# Fitting a minibinder to a bacterial nucleotidyltransferase domain

How can a small helical protein cover a surface that mixes greasy, aromatic and charged side chains? It must shield nonpolar atoms from water without crowding them or stranding a charge. Here the surface belongs to a bacterial polymerase beta nucleotidyltransferase domain-containing protein, and the binder has 63 residues.

Target: MIDIINRTLADFPEVRFCTLFGSAAQGRLTAHSDIDIAVAAQRKLTPEYKVRLSHTLSSALKREVDLVDLQEVSGLILEQALCKAVIVKNDDHELYARLLKRLWYNQSDMMPYVKQILEQRSSNWLQ

Starting design: PPEVSPVIQRLGERWVAAREAGDDEAADDAFGQIVIAIIEEHRPESPEEVLSILRRVLERVMQ

Predicted complex (target, then binder):
């Protein structure tokens, strides 16, 4: 699977970073499961580029592919697609660091406020 | 002694200094260098490991 993805990405040189996440990354693929793949370039991919990439990956893997652009997502989706994922390709450590920075600031800078909100929700729910 | 090398520690100090000065470009550069140094020195197996090490470094430097 990883080798097929990397061979396909050779035709999409703007993609410098790629992960596999979801059920495929956890070894829980079924015959009906889509393959969750996340990608990143220096900038957001155009809708046309994403469609072409998704179709090419799906054809090569002979399965439906759910393609995520890491530049477009945040919060839980970014955490799943970047943090709880298998790295397939990392040709640009500075891009990787920028993605991790964005994830880190979501968690670190907002953590005190998120914790306070969760405590309020917990109290309201129990009341 | 910490698990993090003196090189990474000094990069963390550079990041803090850049943020205190309001120098976003220098802060982003320092952050990138910390991540690259973590990859090279700790050979992390996952992004979660990178973030865990990074959190330890920055929390220590910010104390």
């Amino acid at each position: 699977m990883i080798d097929i993805i990397n061979r396909t990405l050779a035709d999409f040189p703007e993609v410098r970073f790629c992960t596999l996440f979801g059920s495929a990354a956890q070894g829980r693929l079924t015959a009906h499961s889509d393959i969750d793949i996340a990608v990143a370039a220096q900038r957001k991919l155009t809708p046309e580029y994403k469609v072409r990439l998704s179709h090419t990956l799906s054809s090569a893997l002979k399965r439906e592919v759910d393609l995520v652009d890491l530049q477009e997502v945040s919060g839980l989706i970014l955490e799943q697609a970047l943090c709880k994922a298998v790295i397939v390709k990392n040709d640009d450590h500075e891009l990787y660091a920028r993605l991790l920075k964005r994830l880190w600031y979501n968690q670190s800078d907002m953590m005190p406020y998120v914790k306070q909100i969760l405590e309020q929700r917990s109290s309201n729910w129990l009341q | 002694p910490p698990e993090v090398s003196p090189v990474i520690q000094r990069l963390g100090e550079r990041w803090v200094a850049a943020r205190e000065a309001g120098d976003d470009e220098a802060a982003d550069d320092a952050f990138g260098q910390i991540v690259i140094a973590i990859i090279e020195e700790h050979r992390p197996e996952s992004p979660e490991e990178v973030l865990s090490i990074l959190r330890r470094v920055l929390e220590r430097v910010m104390q």

All structures and binding outcomes here are computed, and none has been checked by experiment. Each trial mutates the current lead, initially the starting design, which has no reliably predicted placement on the target.

## Trial 1: W15F

Problem: Where does W15F, in binder helix 1, stand relative to the current lead?

Solution: Level with it in predicted binding. Neither version docks convincingly, so contacts cannot tell us what the smaller ring does. W15 stays.

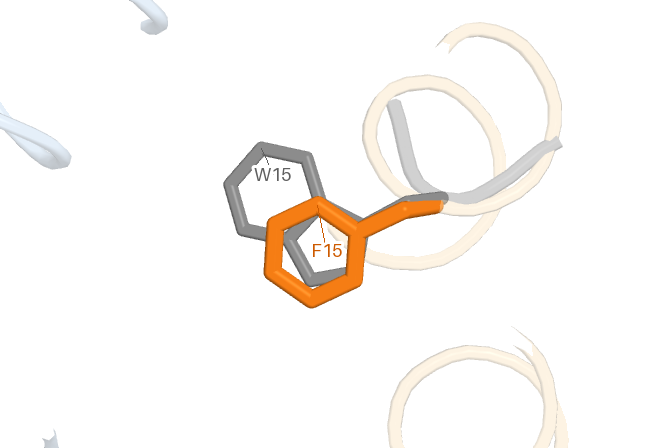
W15F, with the old binder overlaid on the new pose and no target residue in range; close-ups show old side chains gray, new ones orange and target residues blue. Each close-up shows one of several predicted models, with close polar atoms joined by dashes; some don't hold up in repeat predictions, and the text doesn't count them.

## Trial 2: P47V and L51K

Problem: Is P47V with L51K, both in helix 3, an improvement or a regression?

Solution: A predicted regression, so both are dropped. The pair removes a rigid proline and replaces a hydrocarbon with a charge, but without a trustworthy pose the cause is unclear.

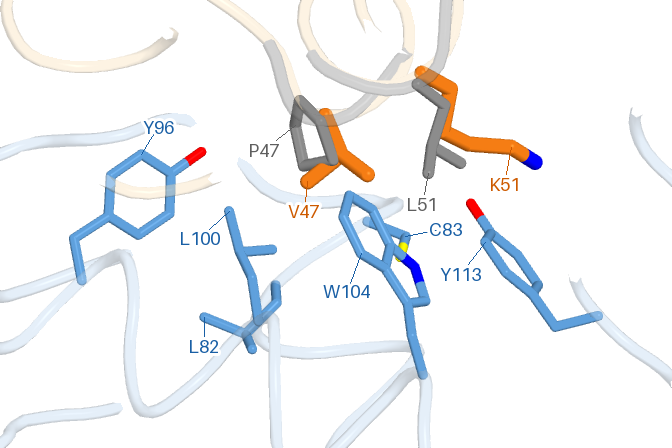
P47V and L51K, overlaid near target L82, C83, Y96, L100 and W104.

## Trial 3: P47Q and L51K

Problem: Will the target be bound less tightly after P47Q with L51K?

Solution: No, about equally tightly in the prediction. Alongside binder K51, polar glutamine fares better than valine, though the uncertain placement offers no explanation. The current lead is unchanged.

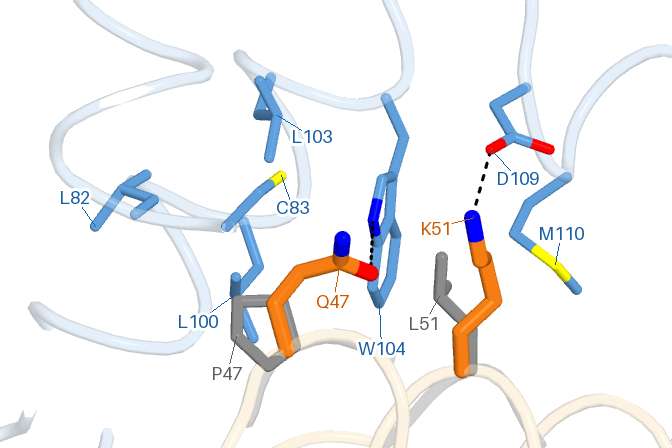
P47Q and L51K, overlaid near target L82, C83, L100, L103 and W104.

## Trial 4: D28W

Problem: Where does D28W, in helix 2, stand against the current lead?

Solution: Behind it, as modelled. A small acid becomes a bulky aromatic, and the docking remains unresolved. Either lost charge or added bulk could be responsible. D28 stays.

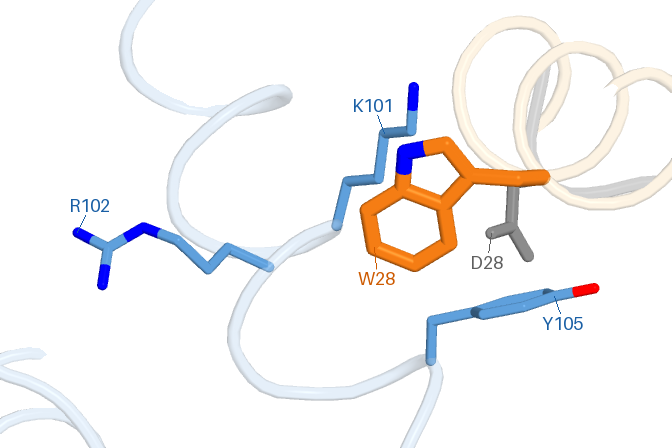
D28W, overlaid near target K101, R102 and Y105.

## Trial 5: R55F and L58W

Problem: Do R55F and L58W, in helix 3, together improve binding or set it back?

Solution: Neither; predicted binding is on par. The added aromatic surface still yields no dependable pose, and neither mutation is kept.

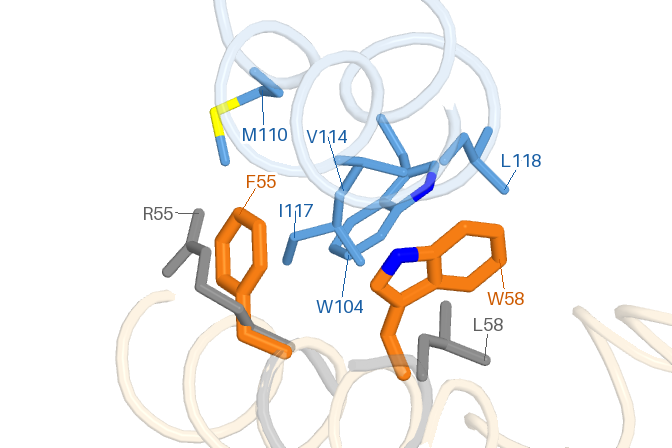
R55F and L58W, overlaid near target W104, M110, V114, I117 and L118.

## Trial 6: F31L

Problem: Will the target be held less tightly after F31L, in helix 2?

Solution: No, far more tightly, according to the prediction. The binder now takes a defined position, with its L31 against target K101, W104 and Y105. Leucine probably fits among these large side chains more easily than a rigid phenyl ring. This variant becomes the current lead.

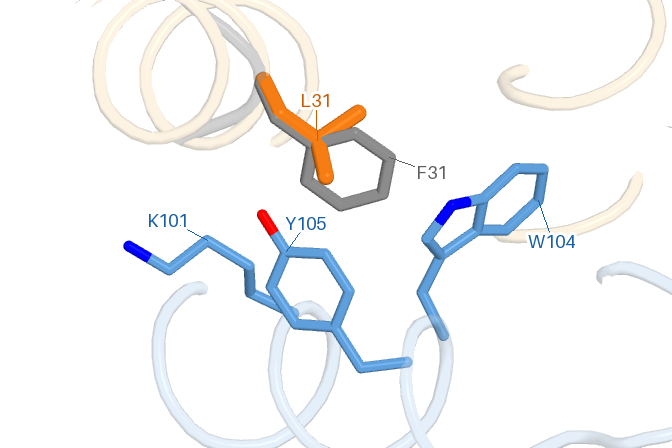
F31L, overlaid near target K101, W104 and Y105.

## Trial 7: R19L

Problem: Where does R19L, in helix 1, place the design?

Solution: Behind the current lead in predicted binding. Arginine has no lasting target partner, whereas leucine reaches target V114 and L118. The binder shifts, gaining contacts that include a salt bridge from its E20 to target R121. However, its D28 and L31 stop resting on target K101, and L31 also leaves target Y105. The trade appears unfavorable, and R19 stays.

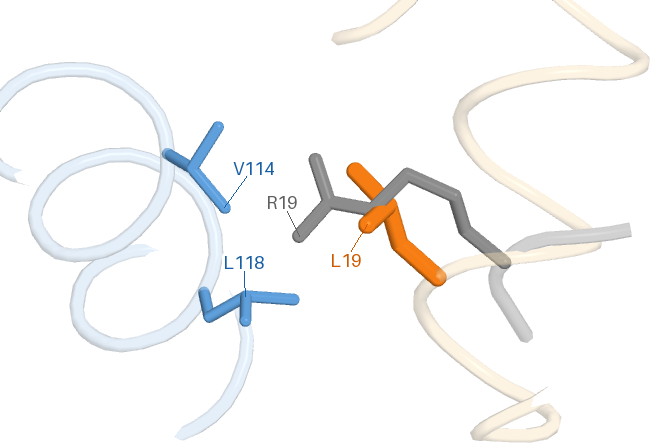
R19L with target V114 and L118.

## Trial 8: I39V

Problem: Is I39V, in helix 2, an improvement or a regression?

Solution: A large predicted regression. Isoleucine lies against target H93, Y96 and A97, while with valine the binder has no reliable placement. One carbon of extra reach seems important for filling this patch, so I39 stays.

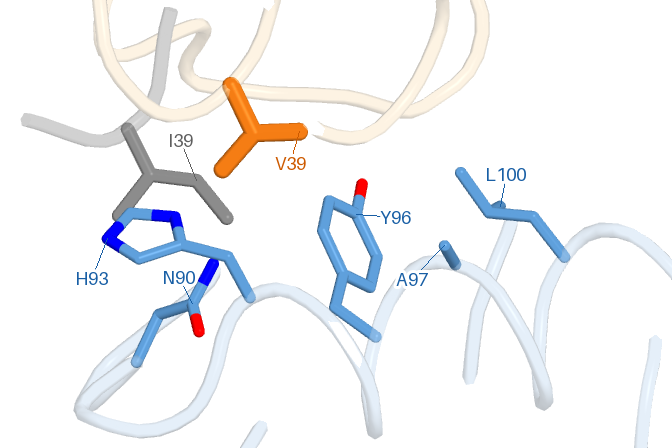
I39V with target N90, H93, Y96, A97 and L100.

## Trial 9: E59K

Problem: Will binding be weaker after E59K, in helix 3?

Solution: Yes, it is predicted to be far weaker. Neither side chain touches the target consistently, so contacts do not explain this. Reversing the charge might disturb longer-range electrostatics or the binder's own fold. E59 stays.

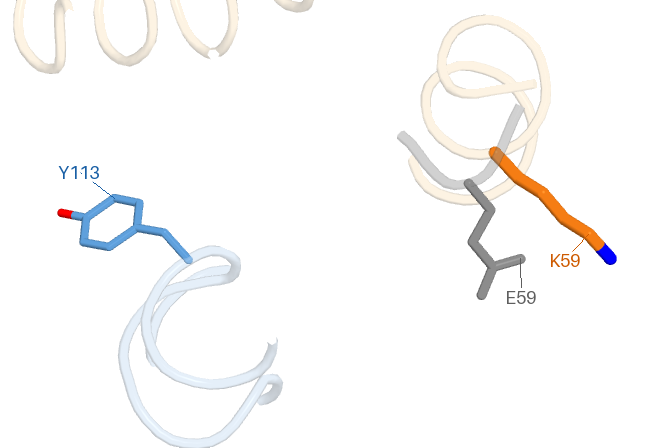
E59K with target Y113.

## Trial 10: V35I

Problem: Where does V35I, in helix 2, stand relative to the current lead?

Solution: Ahead of it, as computed. Isoleucine keeps valine's contacts with target A97 and L100 and also reaches K101. Lysine has a hydrocarbon stem beneath its charged tip, which plausibly suits the added carbon. V35I is carried forward.

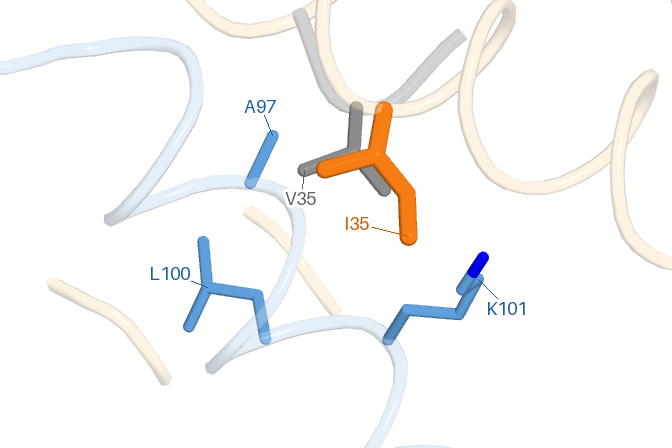
V35I with target A97, L100 and K101.

## Trial 11: E48P

Problem: Is E48P, early in helix 3, a step forward or back?

Solution: A large step back in predicted binding. Glutamate touches target C83 and forms a salt bridge with K84; proline here holds neither. The binder moves, and despite new contacts elsewhere, its L31, I35 and P47 lose target W104, L100 and I87, respectively. Poorer seating may explain the loss, and this variant is set aside.

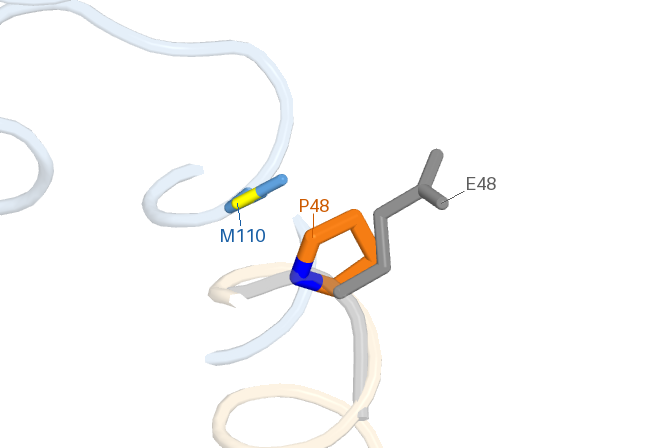
E48P, overlaid near target M110.

## Trial 12: I35M and E48D

Problem: Will the target be bound less tightly after I35M with E48D?

Solution: Yes, far less tightly in the model. Flexible methionine trades target A97 for W104. The shorter aspartate only grazes target C83 and K84, losing the salt bridge, while binder P47 picks up C83. Either mutation could be responsible, and neither is kept.

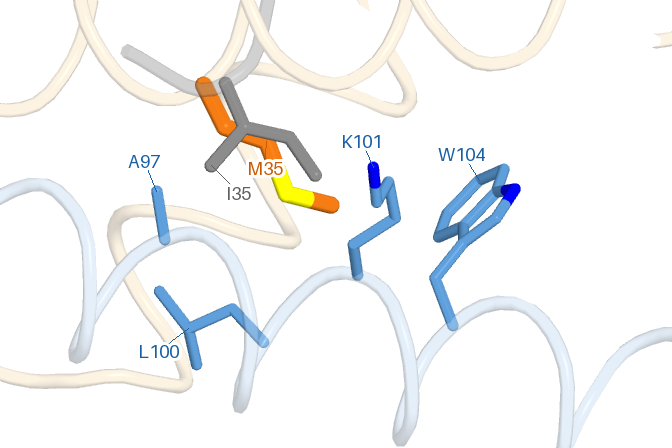
I35M with target A97, L100, K101 and W104.

## Trial 13: E48P and V50A

Problem: Where does E48P with V50A, both in helix 3, stand?

Solution: Ahead of the current lead in predicted binding. Proline rests on target C83 without the K84 salt bridge, and alanine only brushes target L100, which valine presses against. Binder L31 and P47 lose target W104 and I87, respectively.

Since E48P alone fares badly, V50A makes the difference in this pairing, perhaps by giving the proline-bearing helix room to settle. V50A alone is untested. Both are carried forward.

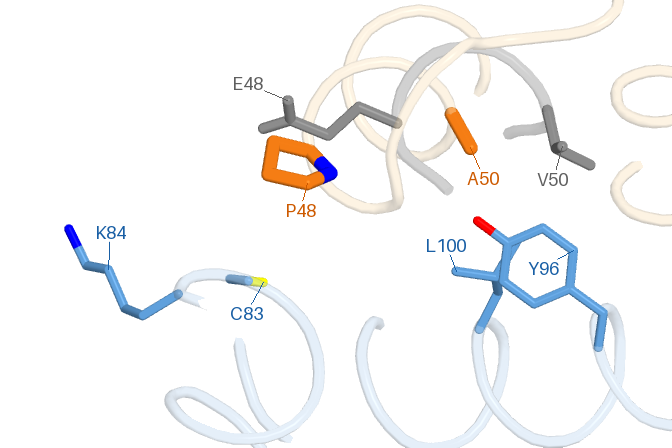
E48P and V50A with target C83, K84, Y96 and L100.

## Trial 14: L31W

Problem: Is L31W, in helix 2, an improvement or a regression?

Solution: A large computed regression. Tryptophan retains target K101 and Y105 and adds W104, while binder W15 and A50 gain target V114 and L100, respectively. More contact need not mean a better fit: phenylalanine also fares poorly here, suggesting that aromatic rings are too bulky. L31 stays.

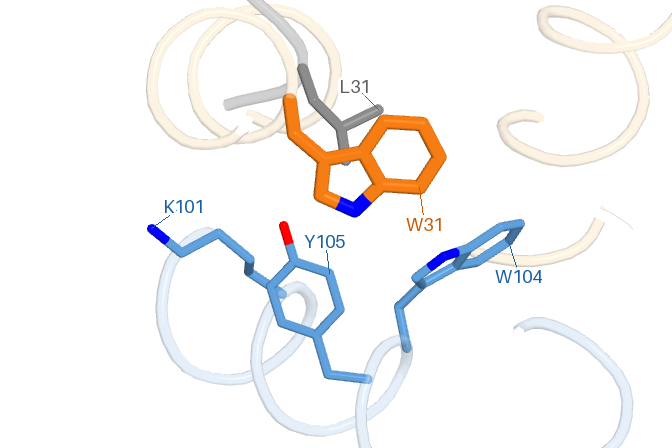
L31W with target K101, W104 and Y105.

## Trial 15: L11A

Problem: Will L11A, in helix 1, loosen binding?

Solution: No, predicted binding is about equally tight. Neither residue engages the target steadily, which may explain why trimming is tolerated. Binder A50 settles against target L100 without evident benefit, and the current lead stands.

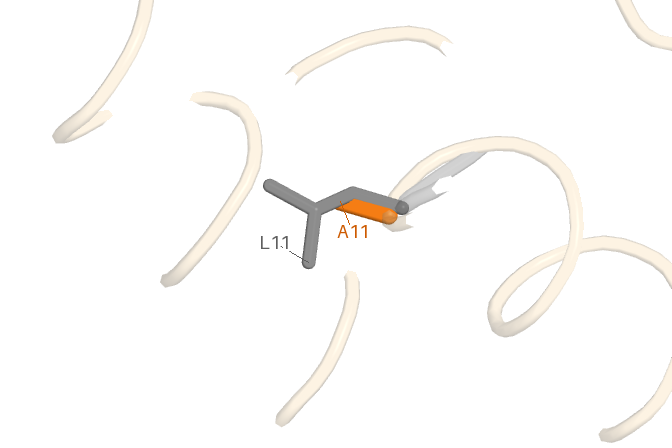
L11A, with no target residue near enough to draw.

## Trial 16: P47Y and A50S

Problem: Where does P47Y with A50S, both in helix 3, stand?

Solution: Far behind the current lead, as modelled. Proline meets target L82, Y96 and L100; tyrosine gives up Y96, adds C83 and L103, and contacts and hydrogen-bonds to W104. Serine swaps alanine's light touch on target L100 for a hydrogen bond to Y96.

The binder shifts, drawing helix 1 onto target E119 and S122, while its D28 loses a salt bridge to target K101 and a hydrogen bond to Y105. Those losses may outweigh the gains, though neither mutation can be singled out. Both are dropped.

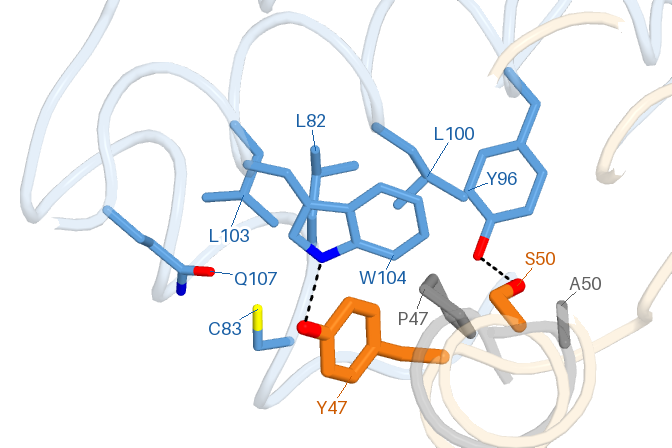
P47Y and A50S with target L82, C83, Y96, L100, L103 and W104.

## The resulting design

The best design overall comes from trial 13. It carries F31L, V35I, E48P and V50A, has a confidently modelled interface, and is predicted to bind far better than the start.

Final design: PPEVSPVIQRLGERWVAAREAGDDEAADDALGQIIIAIIEEHRPESPPEALSILRRVLERVMQ

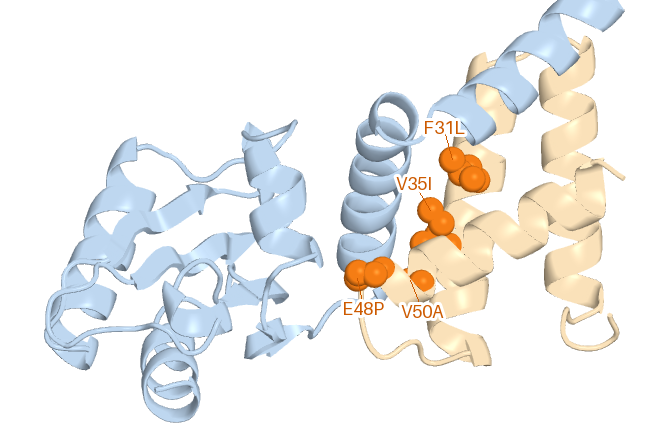
The final complex, with the target pale blue, the binder pale orange and side chains that differ from the start as orange spheres.

## What this target wants from a binder

The predictions favor closely sized aliphatic side chains on binder helix 2: leucine at 31 against target K101 and Y105, isoleucine at 35 against A97, L100 and K101, and isoleucine at 39 against H93, Y96, A97 and L100. Binder I36 also covers target A97, and binder D28 supplies an acidic partner for target K101 and Y105.

On helix 3, the favored design sets P47 against target L82, Y96 and L100, and P48 against target C83, with a small alanine at 50. Binder L51, L54, R55 and L58 gather their hydrocarbon portions around target W104, although no trial isolates their roles.

The predictions argue against aromatics at binder position 31, valine at 39, tryptophan at 28, leucine at 19, lysine at 59, and proline at 48 while valine remains at 50. They also discourage gaining contacts through helix 1 at the cost of helix 2's hold on target K101 and Y105.